Antibody Fv variants against the flagellar protein FlgN

The target was the flagellar protein FlgN from Lachnospiraceae. Its binding site was a mostly helical surface, formed by a stretch near the N-terminus and a later segment that included a loop.

Target sequence: MNEELLLEILKQYRKQYNHVNEISRITRELETALQRNDTVSVQLLLGMRGEEMAEADGCRKNIRILSENVQEEDRERMERLLCAEPEVIRMEEGLTRQESSFLNQISDMHQKIKGILKAVVEVDKVLSKRLAGEKSYYVS

Starting Fv: VH: QVQLVQSGAEVKKPGASVKVSCKAFGYTFTGFIMHWVRQAPGQGLEWVGWIKTRSGETNYAQKFQGRVTMTRDTSISTAYMELSRLRSDDTAVYYCARESADTGNGLIWGQGTMVTVSS VL: DIQMTQSPSSVSASVGDRVTIACRASESVIFSLNWYQQRPGKAPQLLIYADEDLESGVPSRFSGSGSGTDFTLTINSLQPEDFATYYCQQYHSDPLTFGGGTKLEIK

The two are predicted to dock like this:
């Protein structure tokens, strides 16, 4: 397993996590602004969230590129261990301490990102209906 | 809730052995490495070694190699550390510590076991 | 072996003060630097892991910074419960090693 590659993947997950947290914060502010009918704030917040989404998407693309740059001898292990449950990683024989630590941190970031995005999607469904007014066919 | 409960204080004479136990609660015992760390009175922290609770594989600090034996009993979720040929500078609080579930790089500690070695 | 050097060995401060504790590793440590708080007579408790990540339940007045070989624990607006000994620890390689500790005392 290539420790340098795992480190680069971890750096991207940590960046993505920070952007996803900002998306969540902005989404909550959007909810408040819509409840107040503050259309100026809504427009600003949508723009700010769009920028954070673009940055998070960039991190996701970089992770894909890095994951595809694994040496053939490591491909099966990488596919099995990347974003695996922490128990699976801890039970894997032959990992260095750094490989195990980076894989565990990647798994943790991945789970946190998924959880936050799931919550954002649920809120955003409600916000999209409100932004479309009474005619939700623009949102479907 | 994760909890590590250690055996009670021990008083030993030089040349004896001591075996400290660490019983795990609130998690899957075999899913985590168990570390042992000691702290002499008024001193800092010193790593003794770890045991992989699933396989029984161990790694000991060089200072303790040949004197320490770490074992576990998975049926009762308990880790053990045995230190032999005790001397007065082995007097310390001995902690078991589990790796954190999230990253495997932070430690969650038991309450400690005081081992006093006196002539 | 990676040697961990903490400074200062002790510091006197008042409630409300900001305190900074330094930790230096003899080799680069990558997302594997931890900070512990130890109150008298108690086991150490994890504060910071992976250089700067706050452990669940730890107050936000604690922060970690730094990377590679130079790391800092900062405590903003000291509280009475913060008077304790603080240890850095590397999880990069065996043997795991700790800094010598920094005792934070009430002025």
């Amino acid at each position: 397993m290539n420790e340098e590659l795992l480190l680069e993947i971890l750096k991207q997950y940590r960046k993505q996590y920070n952007h996803v947290n900002e998306i969540s914060r902005i989404t909550r502010e959007l909810e408040t602004a819509l409840q107040r009918n503050d259309t100026v704030s809504v427009q600003l917040l949508l723009g700010m969230r769009g920028e954070e989404m673009a940055e998070a998407d960039g991190c996701r693309k970089n992770i894909r590129i890095l994951s595809e740059n694994v040496q053939e001898e490591d491909r099966e292990r990488m596919e099995r261990l990347l974003c695996a449950e922490p128990e699976v990683i801890r039970m894997e024989e032959g990992l260095t301490r750094q490989e195990s630590s980076f894989l565990n941190q990647i798994s943790d970031m991945h789970q946190k990102i998924k959880g936050i995005l799931k919550a954002v999607v649920e809120v955003d469904k409600v916000l999209s209906k409100r932004l479309a007014g009474e005619k939700s066919y623009y949102v479907s | 809730q994760v909890q590590l409960v250690q055996s009670g204080a021990e008083v030993k004479k030089p040349g004896a052995s001591v075996k400290v136990s660490c019983k795990a609660f609130g998690y899957t015992f075999t899913g985590f490495i168990m570390h042992w760390v000691r702290q002499a009175p008024g001193q800092g922290l010193e790593w003794v070694g770890w045991i992989k609770t699933r396989s029984g594989e161990t790694n000991y600090a060089q200072k303790f190699q040949g004197r320490v034996t770490m074992t576990r009993d998975t049926s009762i979720s308990t880790a053990y550390m045995e230190l032999s040929r005790l001397r007065s500078d082995d007097t310390a609080v001995y902690y078991c510590a589990r790796e954190s579930a999230d990253t495997g790089n932070g430690l969650i500690w038991g309450q400690g076991t005081m081992v006093t070695v006196s002539s | 072996d990676i040697q961990m050097t903490q400074s200062p060995s002790s510091v006197s401060a008042s409630v409300g003060d900001r305190v900074t504790i330094a930790c230096r590793a003899s080799e680069s440590v990558i997302f594997s630097l931890n900070w512990y708080q130890q109150r008298p007579g108690k086991a150490p408790q994890l504060l910071i892991y992976a250089d700067e990540d706050l452990e669940s339940g730890v107050p936000s007045r604690f922060s970690g910074s730094g990377s590679g070989t130079d790391f800092t624990l900062t405590i903003n607006s000291l509280q009475p419960e913060d008077f304790a000994t603080y240890y850095c620890q590397q999880y990069h390689s065996d043997p795991l090693t700790f800094g010598g500790g920094t005792k934070l005392e009430i002025k």

Residues were numbered sequentially along each chain, not by an antibody convention. All structures and effects were computed rather than measured, with each effect reflecting how a structure prediction model rated the interface.

In the starting complex, light-chain I30 and F31 covered a patch around target L7, and light-chain D53 paired with target R14. Heavy-chain E99 and light-chain D94 formed salt bridges with target R97, while heavy-chain F32 and R54 lay against target R90 and M91, respectively. Each design was built on, and compared with, the best one so far, termed the incumbent.

Design 1. With light-chain H92R in CDR-L3, the Fv was predicted to bind better and became the incumbent. Histidine had rested against target Q98 and hydrogen-bonded to it. Arginine stayed against Q98 and exchanged that bond for a salt bridge with target E3. Its length and positive charge probably outweighed the contacts lost between heavy-chain R54 and target M91 and between light-chain I30 and target F102.

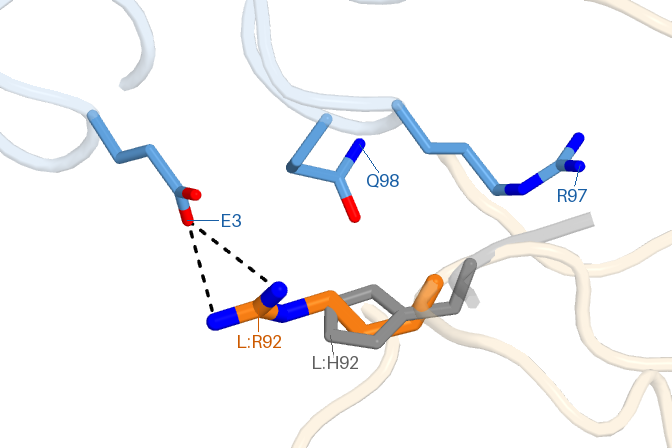
Light-chain H92R is shown with the old side chain in gray, the new one in orange, and target E3, R97 and Q98 in blue. Dashes in these pictures mark polar contacts in a single prediction; the description keeps to bonds found in a majority of the models.

Design 2. Heavy-chain G104H in CDR-H3 left predicted binding about the same and was not retained. Glycine had only grazed target S101 and Q105, whereas histidine reached target R90 and N104. There appeared to be room for a ring, but the added contact brought no evident benefit.

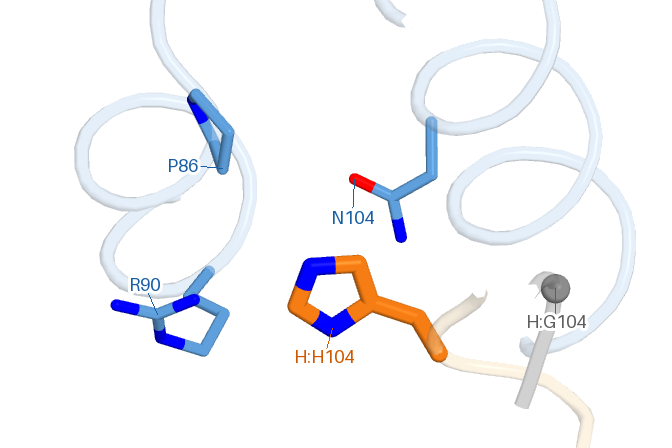
Heavy-chain G104H is shown near target P86, R90 and N104, with the old binder overlaid on the new pose.

Design 3. The predicted effect of light-chain I30Y and F31V, both in CDR-L1, was strongly negative, and the incumbent stood. Light-chain F31 had spanned target L7, L10, K11 and R14, with a backbone hydrogen bond to target Q105. Valine kept only L10 and R14, and the new tyrosine scarcely reached L7. Loss of the broad aromatic face at position 31 was a plausible cause, although neither mutation was tested alone.

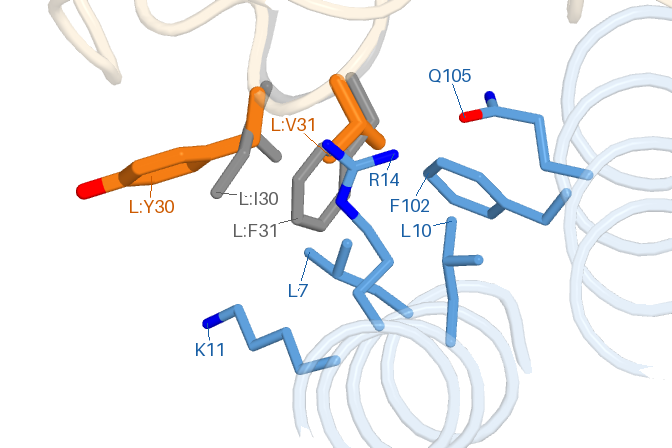
Light-chain I30Y and F31V are shown with target L7, L10, K11, R14, F102 and Q105.

Design 4. Combining light-chain I30Y with light-chain A50Y in CDR-L2 made binding less likely, by the model, so neither was kept. Position 30 remained against target L7. Tyrosine 50 extended well beyond alanine, lying against target R14, Q105 and M109 and hydrogen-bonding to D108. However, hydrogen bonds from heavy-chain N105 to target S101 and from light-chain S32 to target Q98 disappeared, suggesting that the added bulk disturbed neighbouring interactions.

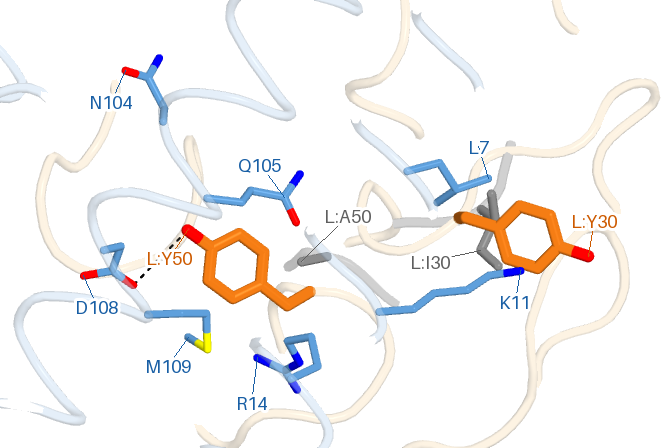
Light-chain I30Y and A50Y are shown with target residues including L7, R14, Q105, D108 and M109.

Design 5. An Fv carrying light-chain Y91H and R92H in CDR-L3 was predicted to bind far worse and was set aside. Position 91 switched its hydrogen bond from target Q105 to R97, position 92 lost the salt bridge with target E3, and the pose shifted. The result was consistent with the preference for arginine in design 1, though Y91H may also have contributed.

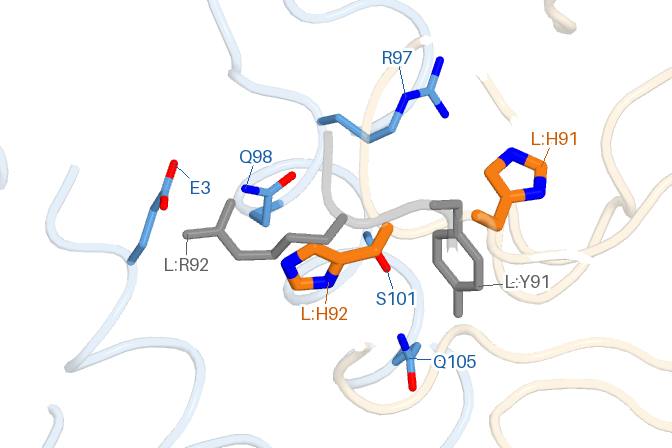
Light-chain Y91H and R92H are shown with target E3, R97, Q98, S101 and Q105.

Design 6. Light-chain L96K in CDR-L3 had a large negative predicted effect and was rejected. Leucine had provided a nonpolar surface for target R97. Lysine put a positive charge beside that arginine, whose salt bridge with light-chain D94 was lost. Charge repulsion was the likely explanation.

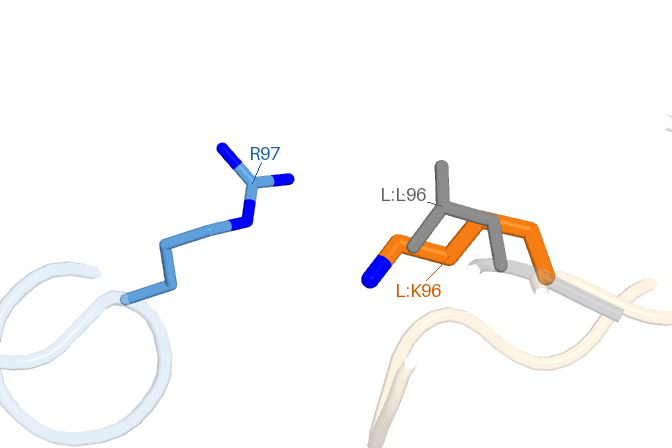
Light-chain L96K is shown beside target R97.

Design 7. Predicted binding was essentially unchanged by light-chain I30V, and the incumbent remained. Valine met target L7 as isoleucine had, and light-chain R92 gained a hydrogen bond to target Q98. The smaller branched side chain seemed sufficient for this hydrophobic contact.

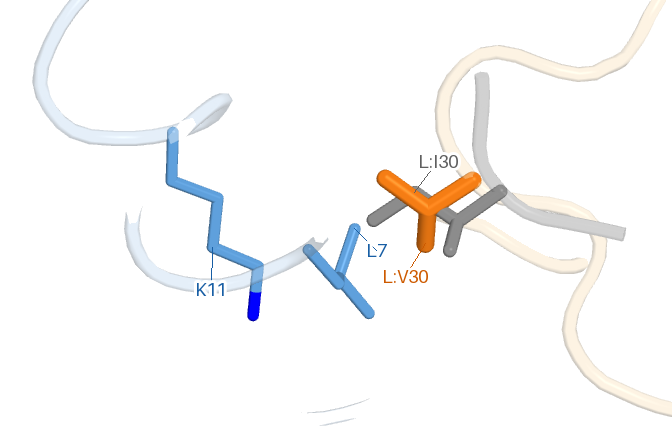
Light-chain I30V is shown with target L7 and K11.

Design 8. Heavy-chain N105E in CDR-H3 with light-chain Y91F was about as likely to bind as the incumbent, by the model, and was not carried forward. Glutamate preserved the hydrogen bond to target S101 and added one to target Q105. Phenylalanine, lacking the hydroxyl, lost its own bond to Q105 and leaned on target R97. These changes may have offset each other.

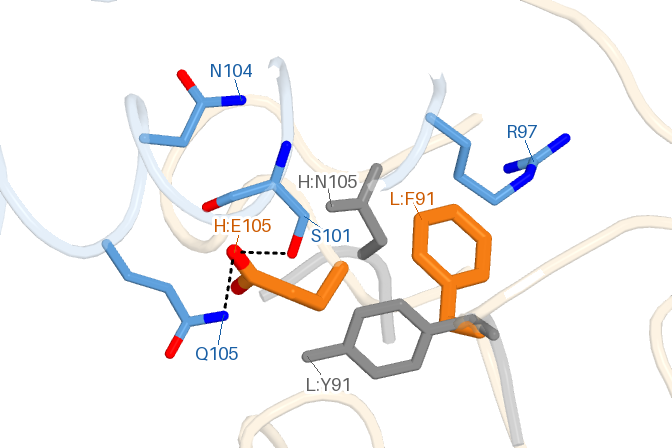
Heavy-chain N105E and light-chain Y91F are shown with target R97, S101, N104 and Q105.

Design 9. Heavy-chain G104Y together with light-chain R92H was predicted to bind much worse, leaving the incumbent in place. Tyrosine added contact with target N104 and D108, but histidine again gave up the salt bridge with target E3. Heavy-chain E57 also came close to the like-charged target E93. Poorer charge pairing may have driven the decline, but the role of the tyrosine could not be separated.

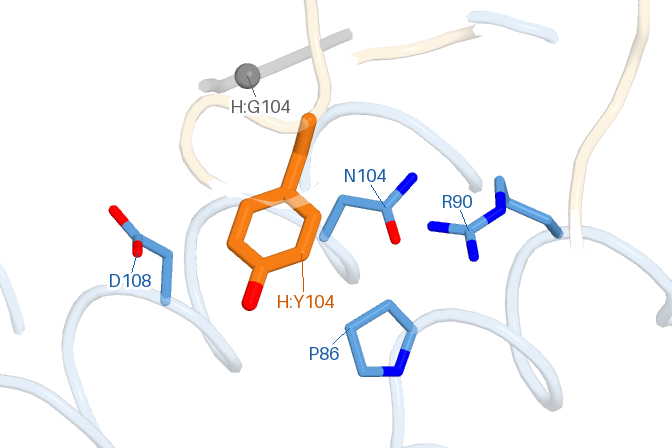
Heavy-chain G104Y is shown near target P86, R90, N104 and D108, with the old binder overlaid on the new pose.

Design 10. Heavy-chain N105L and light-chain F31N made the Fv far less likely to bind, by the model, and were discarded. The Fv could not be placed reliably on the target, so no new contacts could be interpreted. Leucine had no side-chain group able to hydrogen-bond to target S101, and asparagine lacked the ring that had covered target L7 and L10. Either change could have mattered.

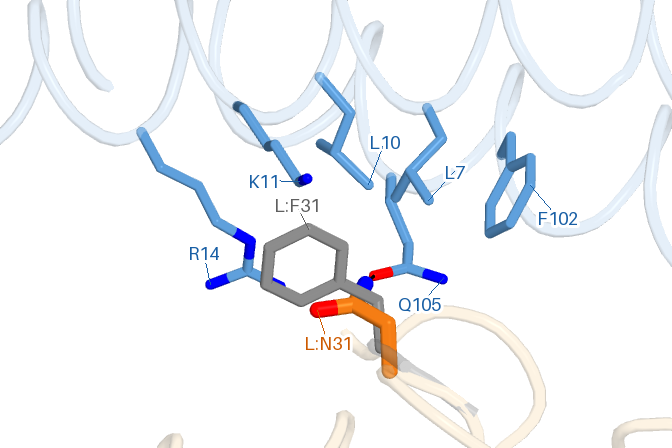
Light-chain F31N is shown with target L7, L10, K11, R14, F102 and Q105.

Design 11. For heavy-chain I33Y in CDR-H1 and A101S in CDR-H3, the predicted effect was positive, and both entered the incumbent. Isoleucine had made no consistent target contact, whereas tyrosine lay against target R97, plausibly because an aromatic ring suits the flat end of arginine. The serine had no persistent partner, but heavy-chain D102 gained a salt bridge with target R90 and contact with P86, and heavy-chain T103 met target D108. Losses included the salt bridge from heavy-chain E99 to target R97. Neither mutation could be credited alone.

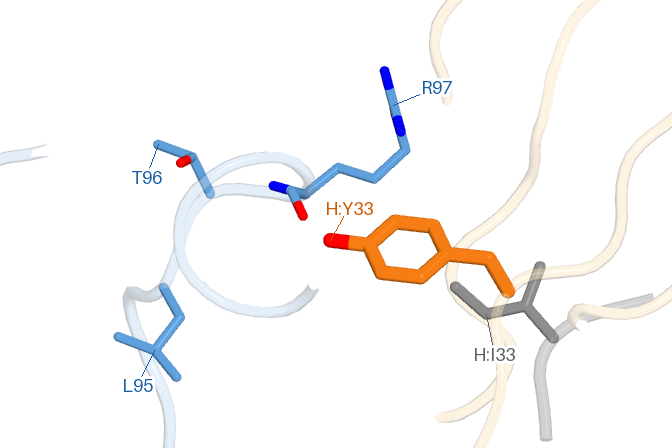
Heavy-chain I33Y is shown with target L95, T96 and R97.

Design 12. Heavy-chain T30I in CDR-H1 and light-chain Y91M gave an Fv that was predicted to bind better, and it replaced the incumbent. Neither threonine nor isoleucine at position 30 touched the target consistently. Methionine kept the backbone hydrogen bond to target R97 but lost the close packing that tyrosine had made there in design 11. The contacts did not explain the improvement.

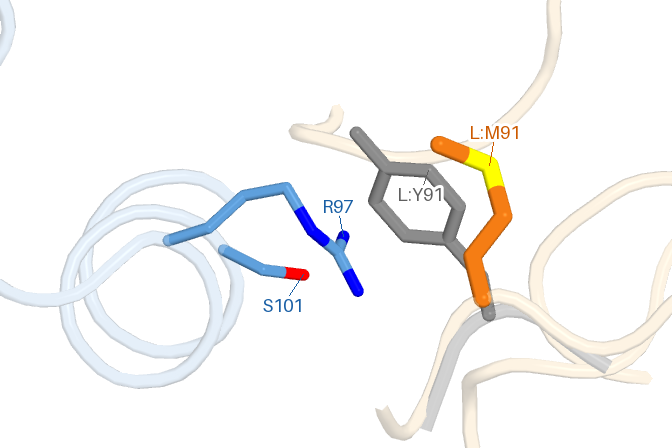
Light-chain Y91M is shown with target R97 and S101.

Design 13. With heavy-chain F32Y in CDR-H1 and R54N in CDR-H2, binding was more likely, by the model, and both were retained. Tyrosine kept the aromatic contact with target R90. Asparagine stayed against target M91 but lost the salt bridge that arginine had made with target E93 in the incumbent. Heavy-chain K52 gained a hydrogen bond to the backbone of target R90, perhaps because the paired changes let CDR-H2 settle differently.

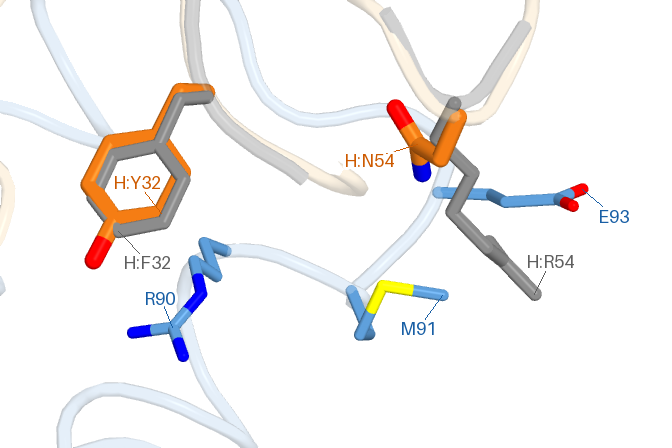
Heavy-chain F32Y and R54N are shown with target R90, M91 and E93.

Design 14. Heavy-chain G31L in CDR-H1 and S101D in CDR-H3 had a negative predicted effect, and neither was kept. Leucine pressed against target R90 and M91, which glycine had only brushed. The serine had by now come to rest against R90 and hydrogen-bond to it, whereas aspartate made only a backbone hydrogen bond. Heavy-chain K52 lost its bond to target R90, and heavy-chain N54 lost contact with target M91. These losses may have outweighed the added packing.

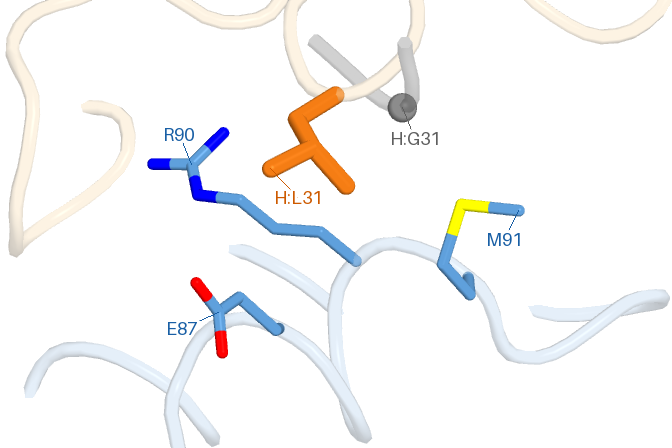
Heavy-chain G31L is shown with target E87, R90 and M91.

Design 15. The Fv with heavy-chain N54F and E99S was predicted to bind far worse, and the incumbent held. Phenylalanine touched target E93 as well as M91, but serine in CDR-H3 lost the packing and salt bridge that glutamate had regained with target R97. Hydrogen bonds from heavy-chain K52 and S101 to target R90 also vanished. Removal of the acidic partner for R97 probably contributed, though the bulkier residue 54 may have done so too.

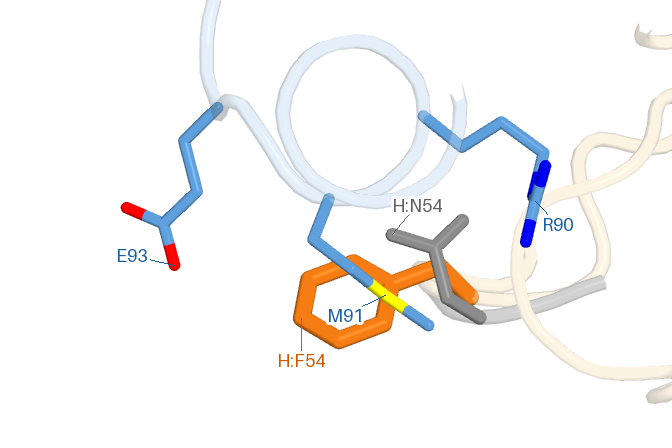
Heavy-chain N54F is shown with target R90, M91 and E93.

Design 13 was the best overall and was predicted to bind far better than the starting Fv, with a confidently modelled interface. It carried heavy-chain T30I, F32Y, I33Y, R54N and A101S, and light-chain Y91M and H92R.

Final Fv: VH: QVQLVQSGAEVKKPGASVKVSCKAFGYTFIGYYMHWVRQAPGQGLEWVGWIKTNSGETNYAQKFQGRVTMTRDTSISTAYMELSRLRSDDTAVYYCARESSDTGNGLIWGQGTMVTVSS VL: DIQMTQSPSSVSASVGDRVTIACRASESVIFSLNWYQQRPGKAPQLLIYADEDLESGVPSRFSGSGSGTDFTLTINSLQPEDFATYYCQQMRSDPLTFGGGTKLEIK

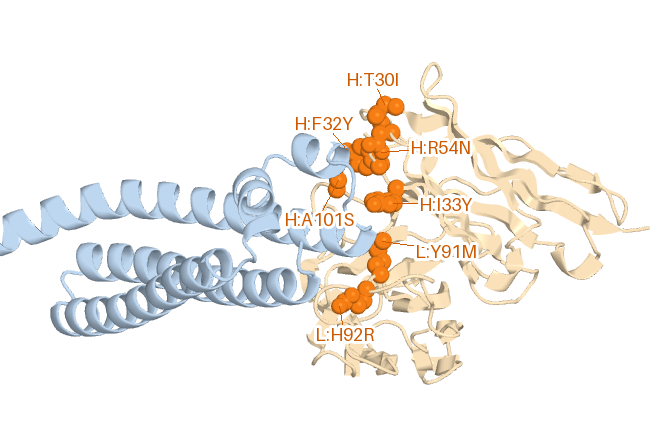
The final complex is shown with the target in pale blue, the binder in pale orange, and side chains that differed from the start as orange spheres.

The predictions favored surrounding target R97 with acidic side chains (heavy-chain E99 and light-chain D94) and aromatic ones (heavy-chain Y33 and W50). On the N-terminal helical stretch, they favored the broad ring of light-chain F31 and an arginine at light-chain 92 for target E3, with light-chain D53 still pairing with target R14. Around target R90 and M91, the preferred arrangement combined packing by heavy-chain I30, Y32 and N54 with hydrogen bonds from heavy-chain K52 and S101. Light-chain 30 accepted either isoleucine or valine, and light-chain 91 did not need a ring. The model argued against a positive charge at light-chain 96 and, on evidence from paired mutations only, against smaller replacements for light-chain F31 or heavy-chain E99. Added bulk was also disfavored when it came with the loss of existing hydrogen bonds.